The antibody in this study covers a surface of a Corynebacterium META domain-containing protein made mostly of loops and a short helical stretch.

Target sequence: MSDTSPDSPTDSPTDFTGTWVDPDGKGYLSFDGDGGITGSDACNGITTTYSVDGTTATVEPFPTTMMACGDGWSQWLLGVSTVELGDGALTVLGRDGEELGTLVPGSEPGDKPE

Starting antibody Fv: VH: EVQLQESGPSLVKPSQTLSLTCSVTGDSITNGFWSWIRKFPGNKLEYMGYILNEVLIYYHPSLKSRISITRDTSKNQYYLQLNSVTTEDTATYYCASLSPLVWGAGTTVTVSS VL: DIVLTQSPATLSVTPGDSVSLSCRASQSVDKFLHWYQQKSHESPRLLIKYATELASGIPSRFSGSGSGTDFTLSINSVETEDFGMYFCQQLNVQSVTFGGGTKLEIK

H: and L: mark the antibody's heavy and light chains, and residues without a prefix belong to the target. Numbering runs sequentially along each chain and follows no antibody scheme. All structures and binding effects here are computed, not measured. Each candidate mutates the template, the best design so far.

## Candidate 1

H:Tyr50 touches Met66, H:Val55 Trp76 and Leu100, L:Tyr50 Thr65, and L:Val93 Met66 and Leu78. Would H:Y50L + H:V55I + L:Y50R + L:V93L hurt binding?

Yes, it is predicted to hurt badly. L:Leu93 keeps its partners, but H:Ile55 only grazes Leu100 and both tyrosine replacements lose contact. Lost aromatic packing is a plausible cause.

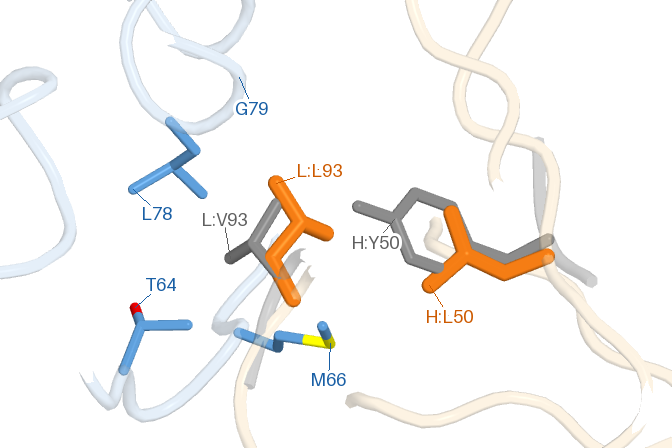
L:V93L and H:Y50L near Met66 and Leu78, with old side chains gray, new ones orange and target residues blue. Here and below, any dashes link polar atoms that lie close in one sampled model; the description keeps to bonds found in a majority of the models.

## Candidate 2

H:Tyr50 rests against Met66, and H:Ser99 against Met67. Should H:Y50T + H:S99T go into affinity maturation?

No; predicted binding falls sharply. H:Thr99 reaches both methionines, but H:Thr50 seems too short for Met66, and H:Val55 loses Leu100.

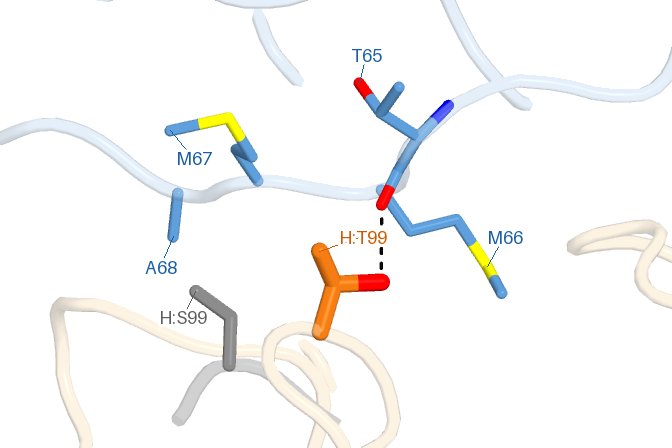
H:S99T beside Met66 and Met67.

## Candidate 3

H:Leu56 lies on Trp76, and L:Asn92 hydrogen-bonds to the Phe62 backbone. Would ordering H:L56N + L:N92S give a better binder?

No, a much worse one is predicted. Both new residues merely skim the target, although L:Val93 gains Phe62. Polar asparagine probably covers the tryptophan ring poorly.

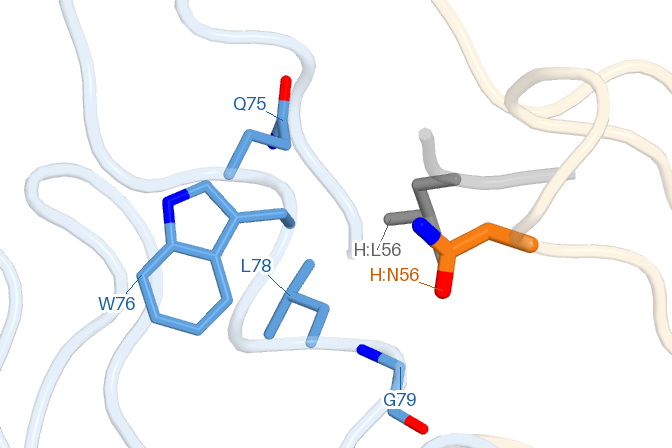
H:L56N near Trp76, Leu78 and Gly79.

## Candidate 4

H:Leu56 contacts Trp76, and L:Leu91 contacts Met66. What happens with H:L56I + L:L91N?

Modelled binding weakens. Both contacts survive, and new hydrogen bonds include one from L:Asn91 to the Thr64 backbone, but H:Val55 loses Leu100 and L:Gln94 its bond to Gly79. Burying an amide beside methionine may also be costly.

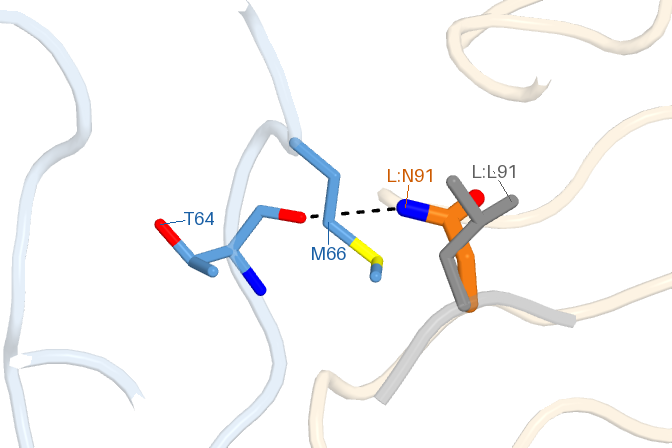
L:L91N beside Thr64 and Met66.

## Candidate 5

L:Asp30, in CDR-L1, only brushes Pro63. Would L:D30S hurt binding?

No, no real effect is predicted. Serine brushes Pro63 too, suggesting that the charge matters little here. The starting design remains the template.

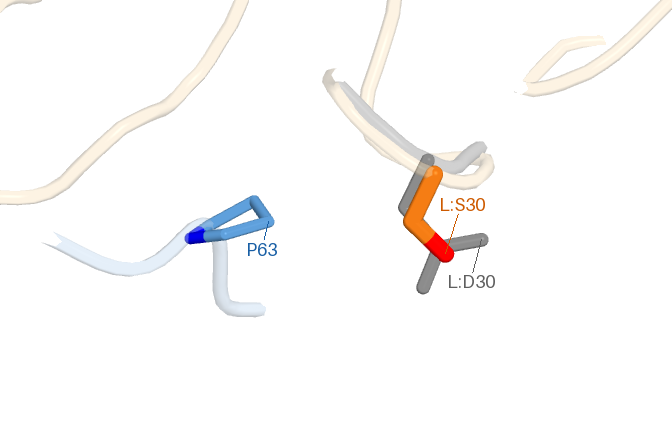
L:D30S beside Pro63.

## Candidate 6

In CDR-H2, H:Tyr50 meets Met66 and H:Leu52 meets Gln75. Should H:Y50L + H:L52D go forward?

No; it is predicted to undermine binding severely. The complex is too uncertain for its contacts to be read, though losing a ring and adding a charge could both disrupt packing.

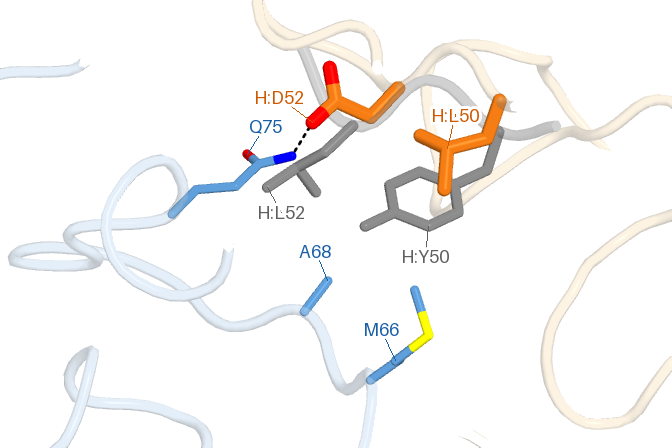
H:L52D and H:Y50L near Met66, Ala68 and Gln75.

## Candidate 7

H:Tyr50 and L:Leu91 flank Met66, L:Asn92 bonds to the Phe62 backbone, and L:Gln94 hydrogen-bonds to Gly79, Val80 and Arg95. Would H:Y50I + L:L91Y + L:N92V + L:Q94L make a better binder?

No, a worse one is expected. CDR-L3 gains packing at Pro61 and Phe62, but L:Leu94 swaps hydrogen bonds for contact with Met66. The heavy chain loses contacts with Met66, Trp76 and Leu100, and the losses apparently outweigh the gains.

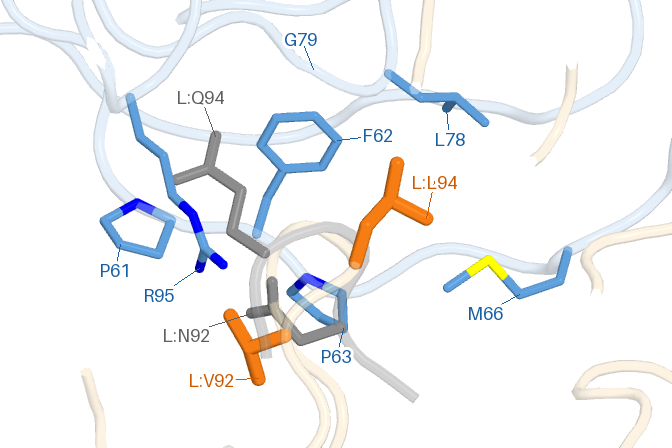
L:Q94L and L:N92V near Pro61, Phe62, Met66 and Arg95.

## Candidate 8

H:Leu52 touches Gln75, H:Val55 Trp76 and Leu100, and H:Leu98 Met66, while H:Tyr58 grazes Arg95. What happens with H:L52Q + H:V55I + H:Y58W + H:L98W?

Predicted binding gets far weaker, and no reliable binding geometry emerges. Two tryptophans may crowd the interface, but no single mutation can be blamed.

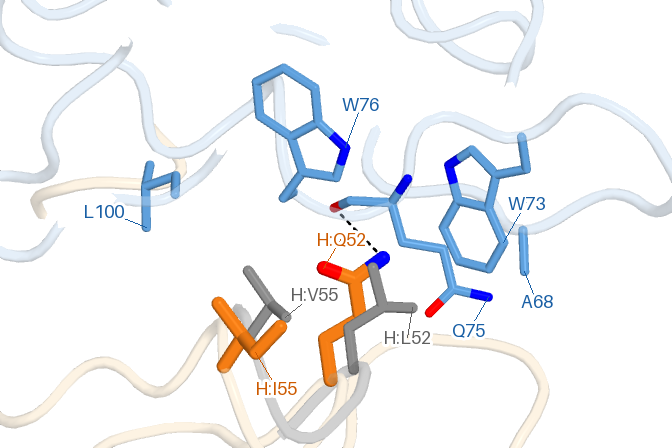
H:L52Q and H:V55I near Gln75, Trp76 and Leu100.

## Candidate 9

In CDR-L3, L:Leu91 presses on Met66, and L:Gln94 bonds to Gly79, Val80 and Arg95. Would L:L91A + L:Q94Y hurt binding?

No, it is actually predicted to help, and this becomes the template. L:Tyr94 lies against Gly79 and Arg95 and bonds to both backbones, while H:Leu56 gains Gly79. The added packing plausibly offsets the faint contact of L:Ala91 and the lost bond from L:Asn92 to Phe62.

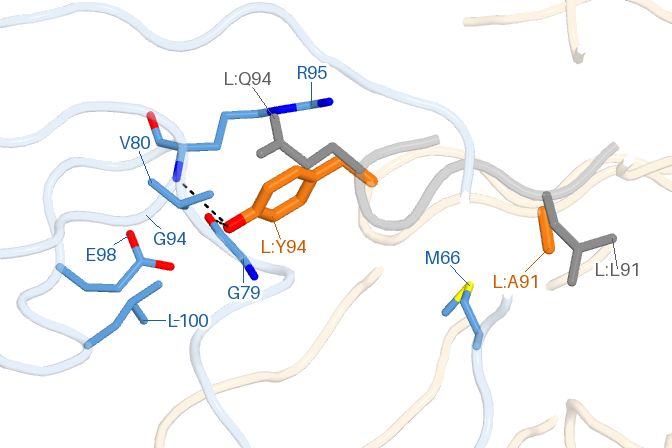
L:Q94Y and L:L91A near Met66, Gly79 and Arg95.

## Candidate 10

L:Val93 now rests on Leu78 alone. Should L:V93I enter affinity maturation?

It is optional; computed binding seems unaffected, so the template stays. Isoleucine adds Met66 and Gly79 as partners, showing that extra contacts need not bring a gain.

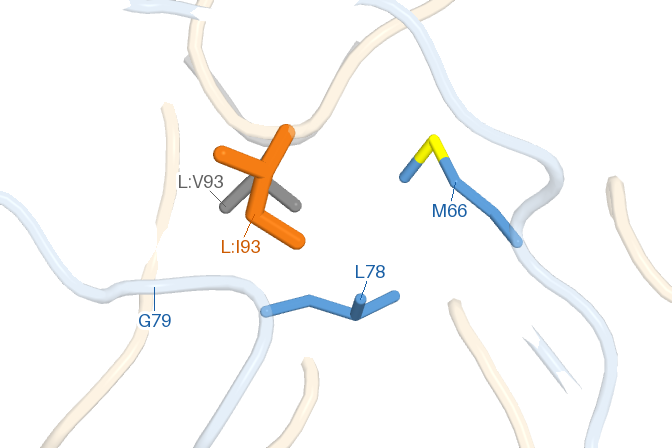
L:V93I beside Met66, Leu78 and Gly79.

## Candidate 11

L:Phe32 covers Pro63, Thr64 and Thr65, while L:Asn92 now skims Phe62, Pro63 and Met66. Would ordering L:F32L + L:N92T give a better binder?

Yes, a better one is predicted, and both mutations are kept. Their contacts are unchanged and L:Asp30 loses its packing against Pro63, so contacts do not explain the gain.

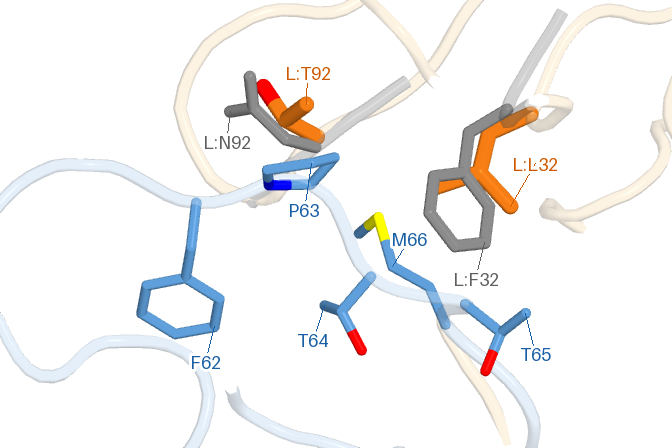
L:F32L and L:N92T along Phe62 to Met66.

## Candidate 12

H:Pro100, in CDR-H3, makes no lasting target contact. What happens with H:P100D?

Predicted binding improves, and the mutation joins the template. Aspartate also stays off the target, but neighbouring H:Ser99 regains Met67. Removing proline's constraint may let the loop settle better.

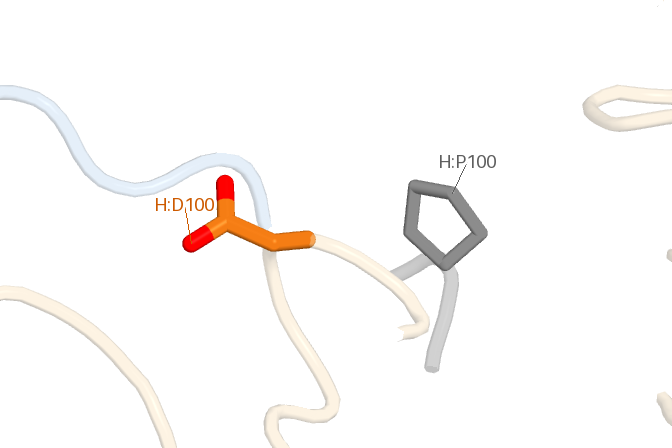
H:P100D, with the old binder laid onto the new pose and no target residue close enough to draw.

## Candidate 13

L:Val29 has no regular target partner, while L:Val93 touches Met66 and Leu78. Would L:V29I + L:V93I hurt binding?

No, little change is expected, and the template stands. L:Ile29 stays off the target and L:Ile93 holds only Leu78. Both sites seem to tolerate an extra carbon.

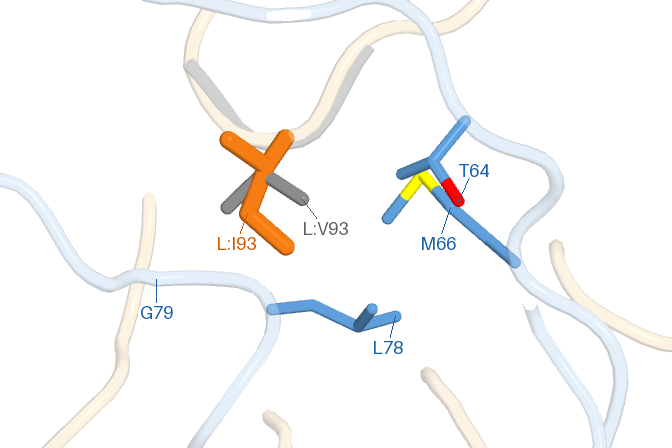
L:V93I near Met66 and Leu78.

## Candidate 14

H:Val55 sits against Leu100, and L:Ala91 grazes Thr64 and Met66. Should H:V55G + L:A91G go forward?

No; modelled binding drops steeply. Both glycines make only faint contact, and L:Val93 loses Met66. Glycine removes nonpolar surface and may also loosen both loops.

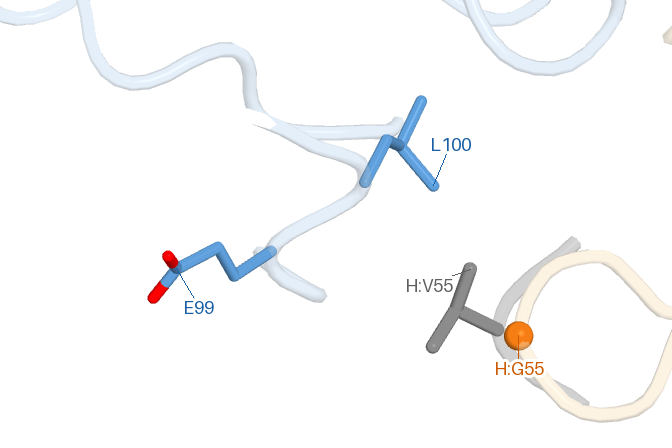
H:V55G beside Glu99 and Leu100.

## Candidate 15

L:Val29, in CDR-L1, does not engage the target. Would L:V29I alone give a better binder?

No, an equivalent one is predicted, probably because isoleucine does not engage it either. The template is unchanged.

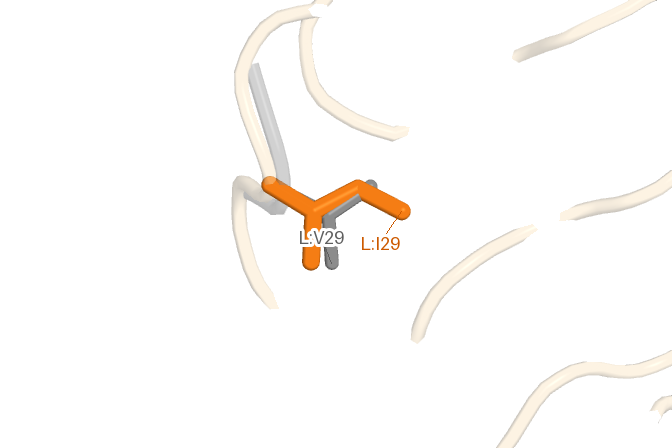
L:V29I, with no target residue close enough to draw.

## Candidate 16

H:Tyr58 grazes Arg95, L:Lys31 lacks a stable contact, L:Ala91 skims Thr64 and Met66, and L:Val93 touches Met66 and Leu78. What happens with H:Y58H + L:K31D + L:A91V + L:V93I?

Computed binding improves, and all four enter the template. L:Val91 sits against Met66, L:Ile93 keeps both partners, and H:His58 and L:Asp31 make no lasting contact. H:Phe33 gains Gln75 while H:Leu98 loses Met66. Valine may fill the space beside Met66 better, but its effect is not isolated.

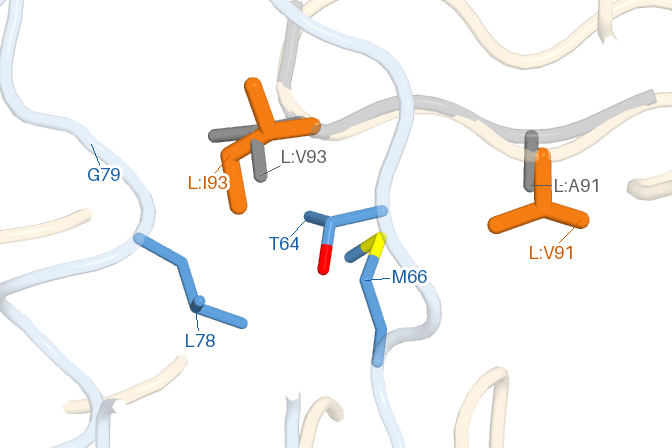
L:V93I and L:A91V near Met66 and Leu78.

## Candidate 17

H:Gly32 brushes Ala68 and Gln75, and H:Ser99 bonds to the Met66 backbone while touching Met67 and Ala68. L:Leu32 covers Pro63 to Thr65, and L:Tyr50 meets Thr65. Would H:G32A + H:S99F + L:L32Q + L:Y50F hurt binding?

Yes, a large loss is predicted. Both light-chain positions keep their partners, but H:Phe99 lies on the methionines without the hydrogen bond. H:Asn31 also loses packing with Gly70, H:Phe33 with Gln75, and H:Leu52 with Trp76, suggesting displaced heavy-chain loops.

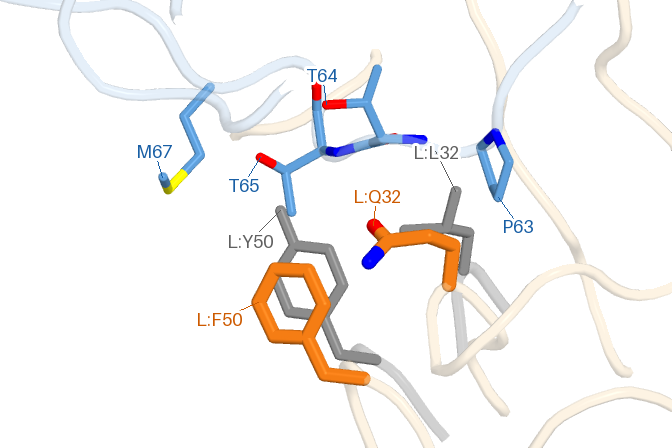
L:L32Q and L:Y50F near Pro63, Thr64 and Thr65.

## Candidate 18

H:Gly32, in CDR-H1, lightly touches Ala68 and Gln75. Should H:G32L go into affinity maturation?

No; it is predicted to weaken binding. Leucine rests on Ala68, but the same Gly70, Gln75 and Trp76 contacts vanish as in the candidate with H:Ala32. A side chain here probably shifts its neighbours.

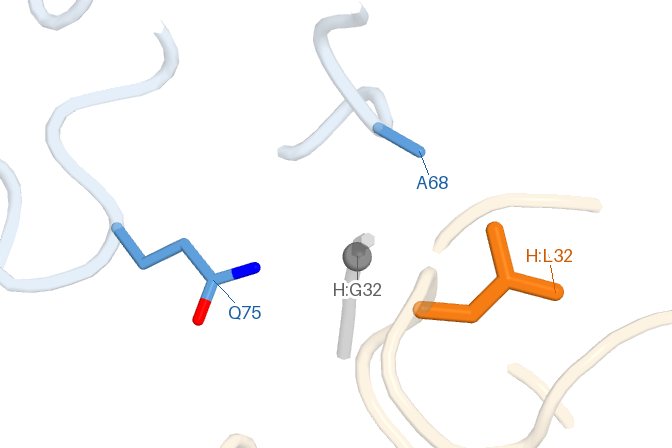
H:G32L beside Ala68 and Gln75.

## What the predictions favor

Candidate 16 is the best design, with a confidently modelled interface and far better predicted binding than the start. It carries H:Y58H + H:P100D + L:K31D + L:F32L + L:L91V + L:N92T + L:V93I + L:Q94Y.

Final sequence: VH: EVQLQESGPSLVKPSQTLSLTCSVTGDSITNGFWSWIRKFPGNKLEYMGYILNEVLIHYHPSLKSRISITRDTSKNQYYLQLNSVTTEDTATYYCASLSDLVWGAGTTVTVSS VL: DIVLTQSPATLSVTPGDSVSLSCRASQSVDDLLHWYQQKSHESPRLLIKYATELASGIPSRFSGSGSGTDFTLSINSVETEDFGMYFCQQVTIYSVTFGGGTKLEIK

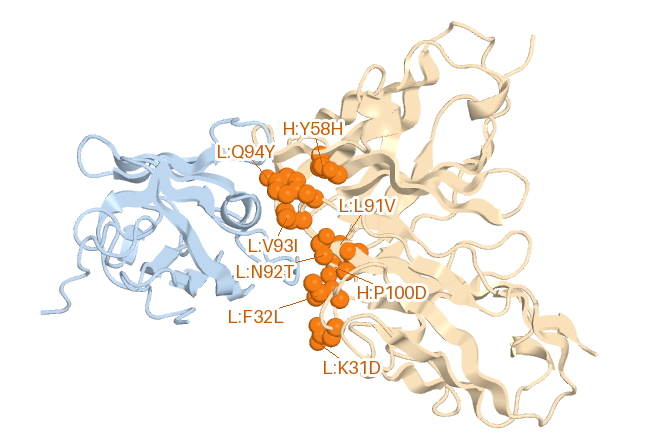
The final complex, with the target pale blue, the binder pale orange and side chains that differ from the start as orange spheres.

The predictions favor a nonpolar enclosure for Met66, built from aromatic H:Phe33 and H:Tyr50 and aliphatic L:Val91 and L:Ile93, where L:Val93 serves about equally well. Beside it, hydrophobic H:Leu52, H:Val55 and H:Leu56 cover Gln75, Trp76 and Leu100, while L:Leu32 and L:Tyr50 cover Pro63 to Thr65.

Around that packing, the favored design offers hydrogen bonds to the target's backbone: L:Tyr94 to Gly79 and Arg95, H:Ser99 to Met66, and H:Asn31 to Cys69 and Gly70. H:Lys64 adds a salt bridge to Asp96. H:Asp100 is preferred to proline despite making no steady contact.

The predictions argue against bulk at H:Gly32. On the weaker evidence of combined mutations, they also discourage replacing H:Tyr50, enlarging H:Ser99, making H:Leu52 or H:Leu56 polar, and cutting H:Val55 or L:Val91 down to glycine.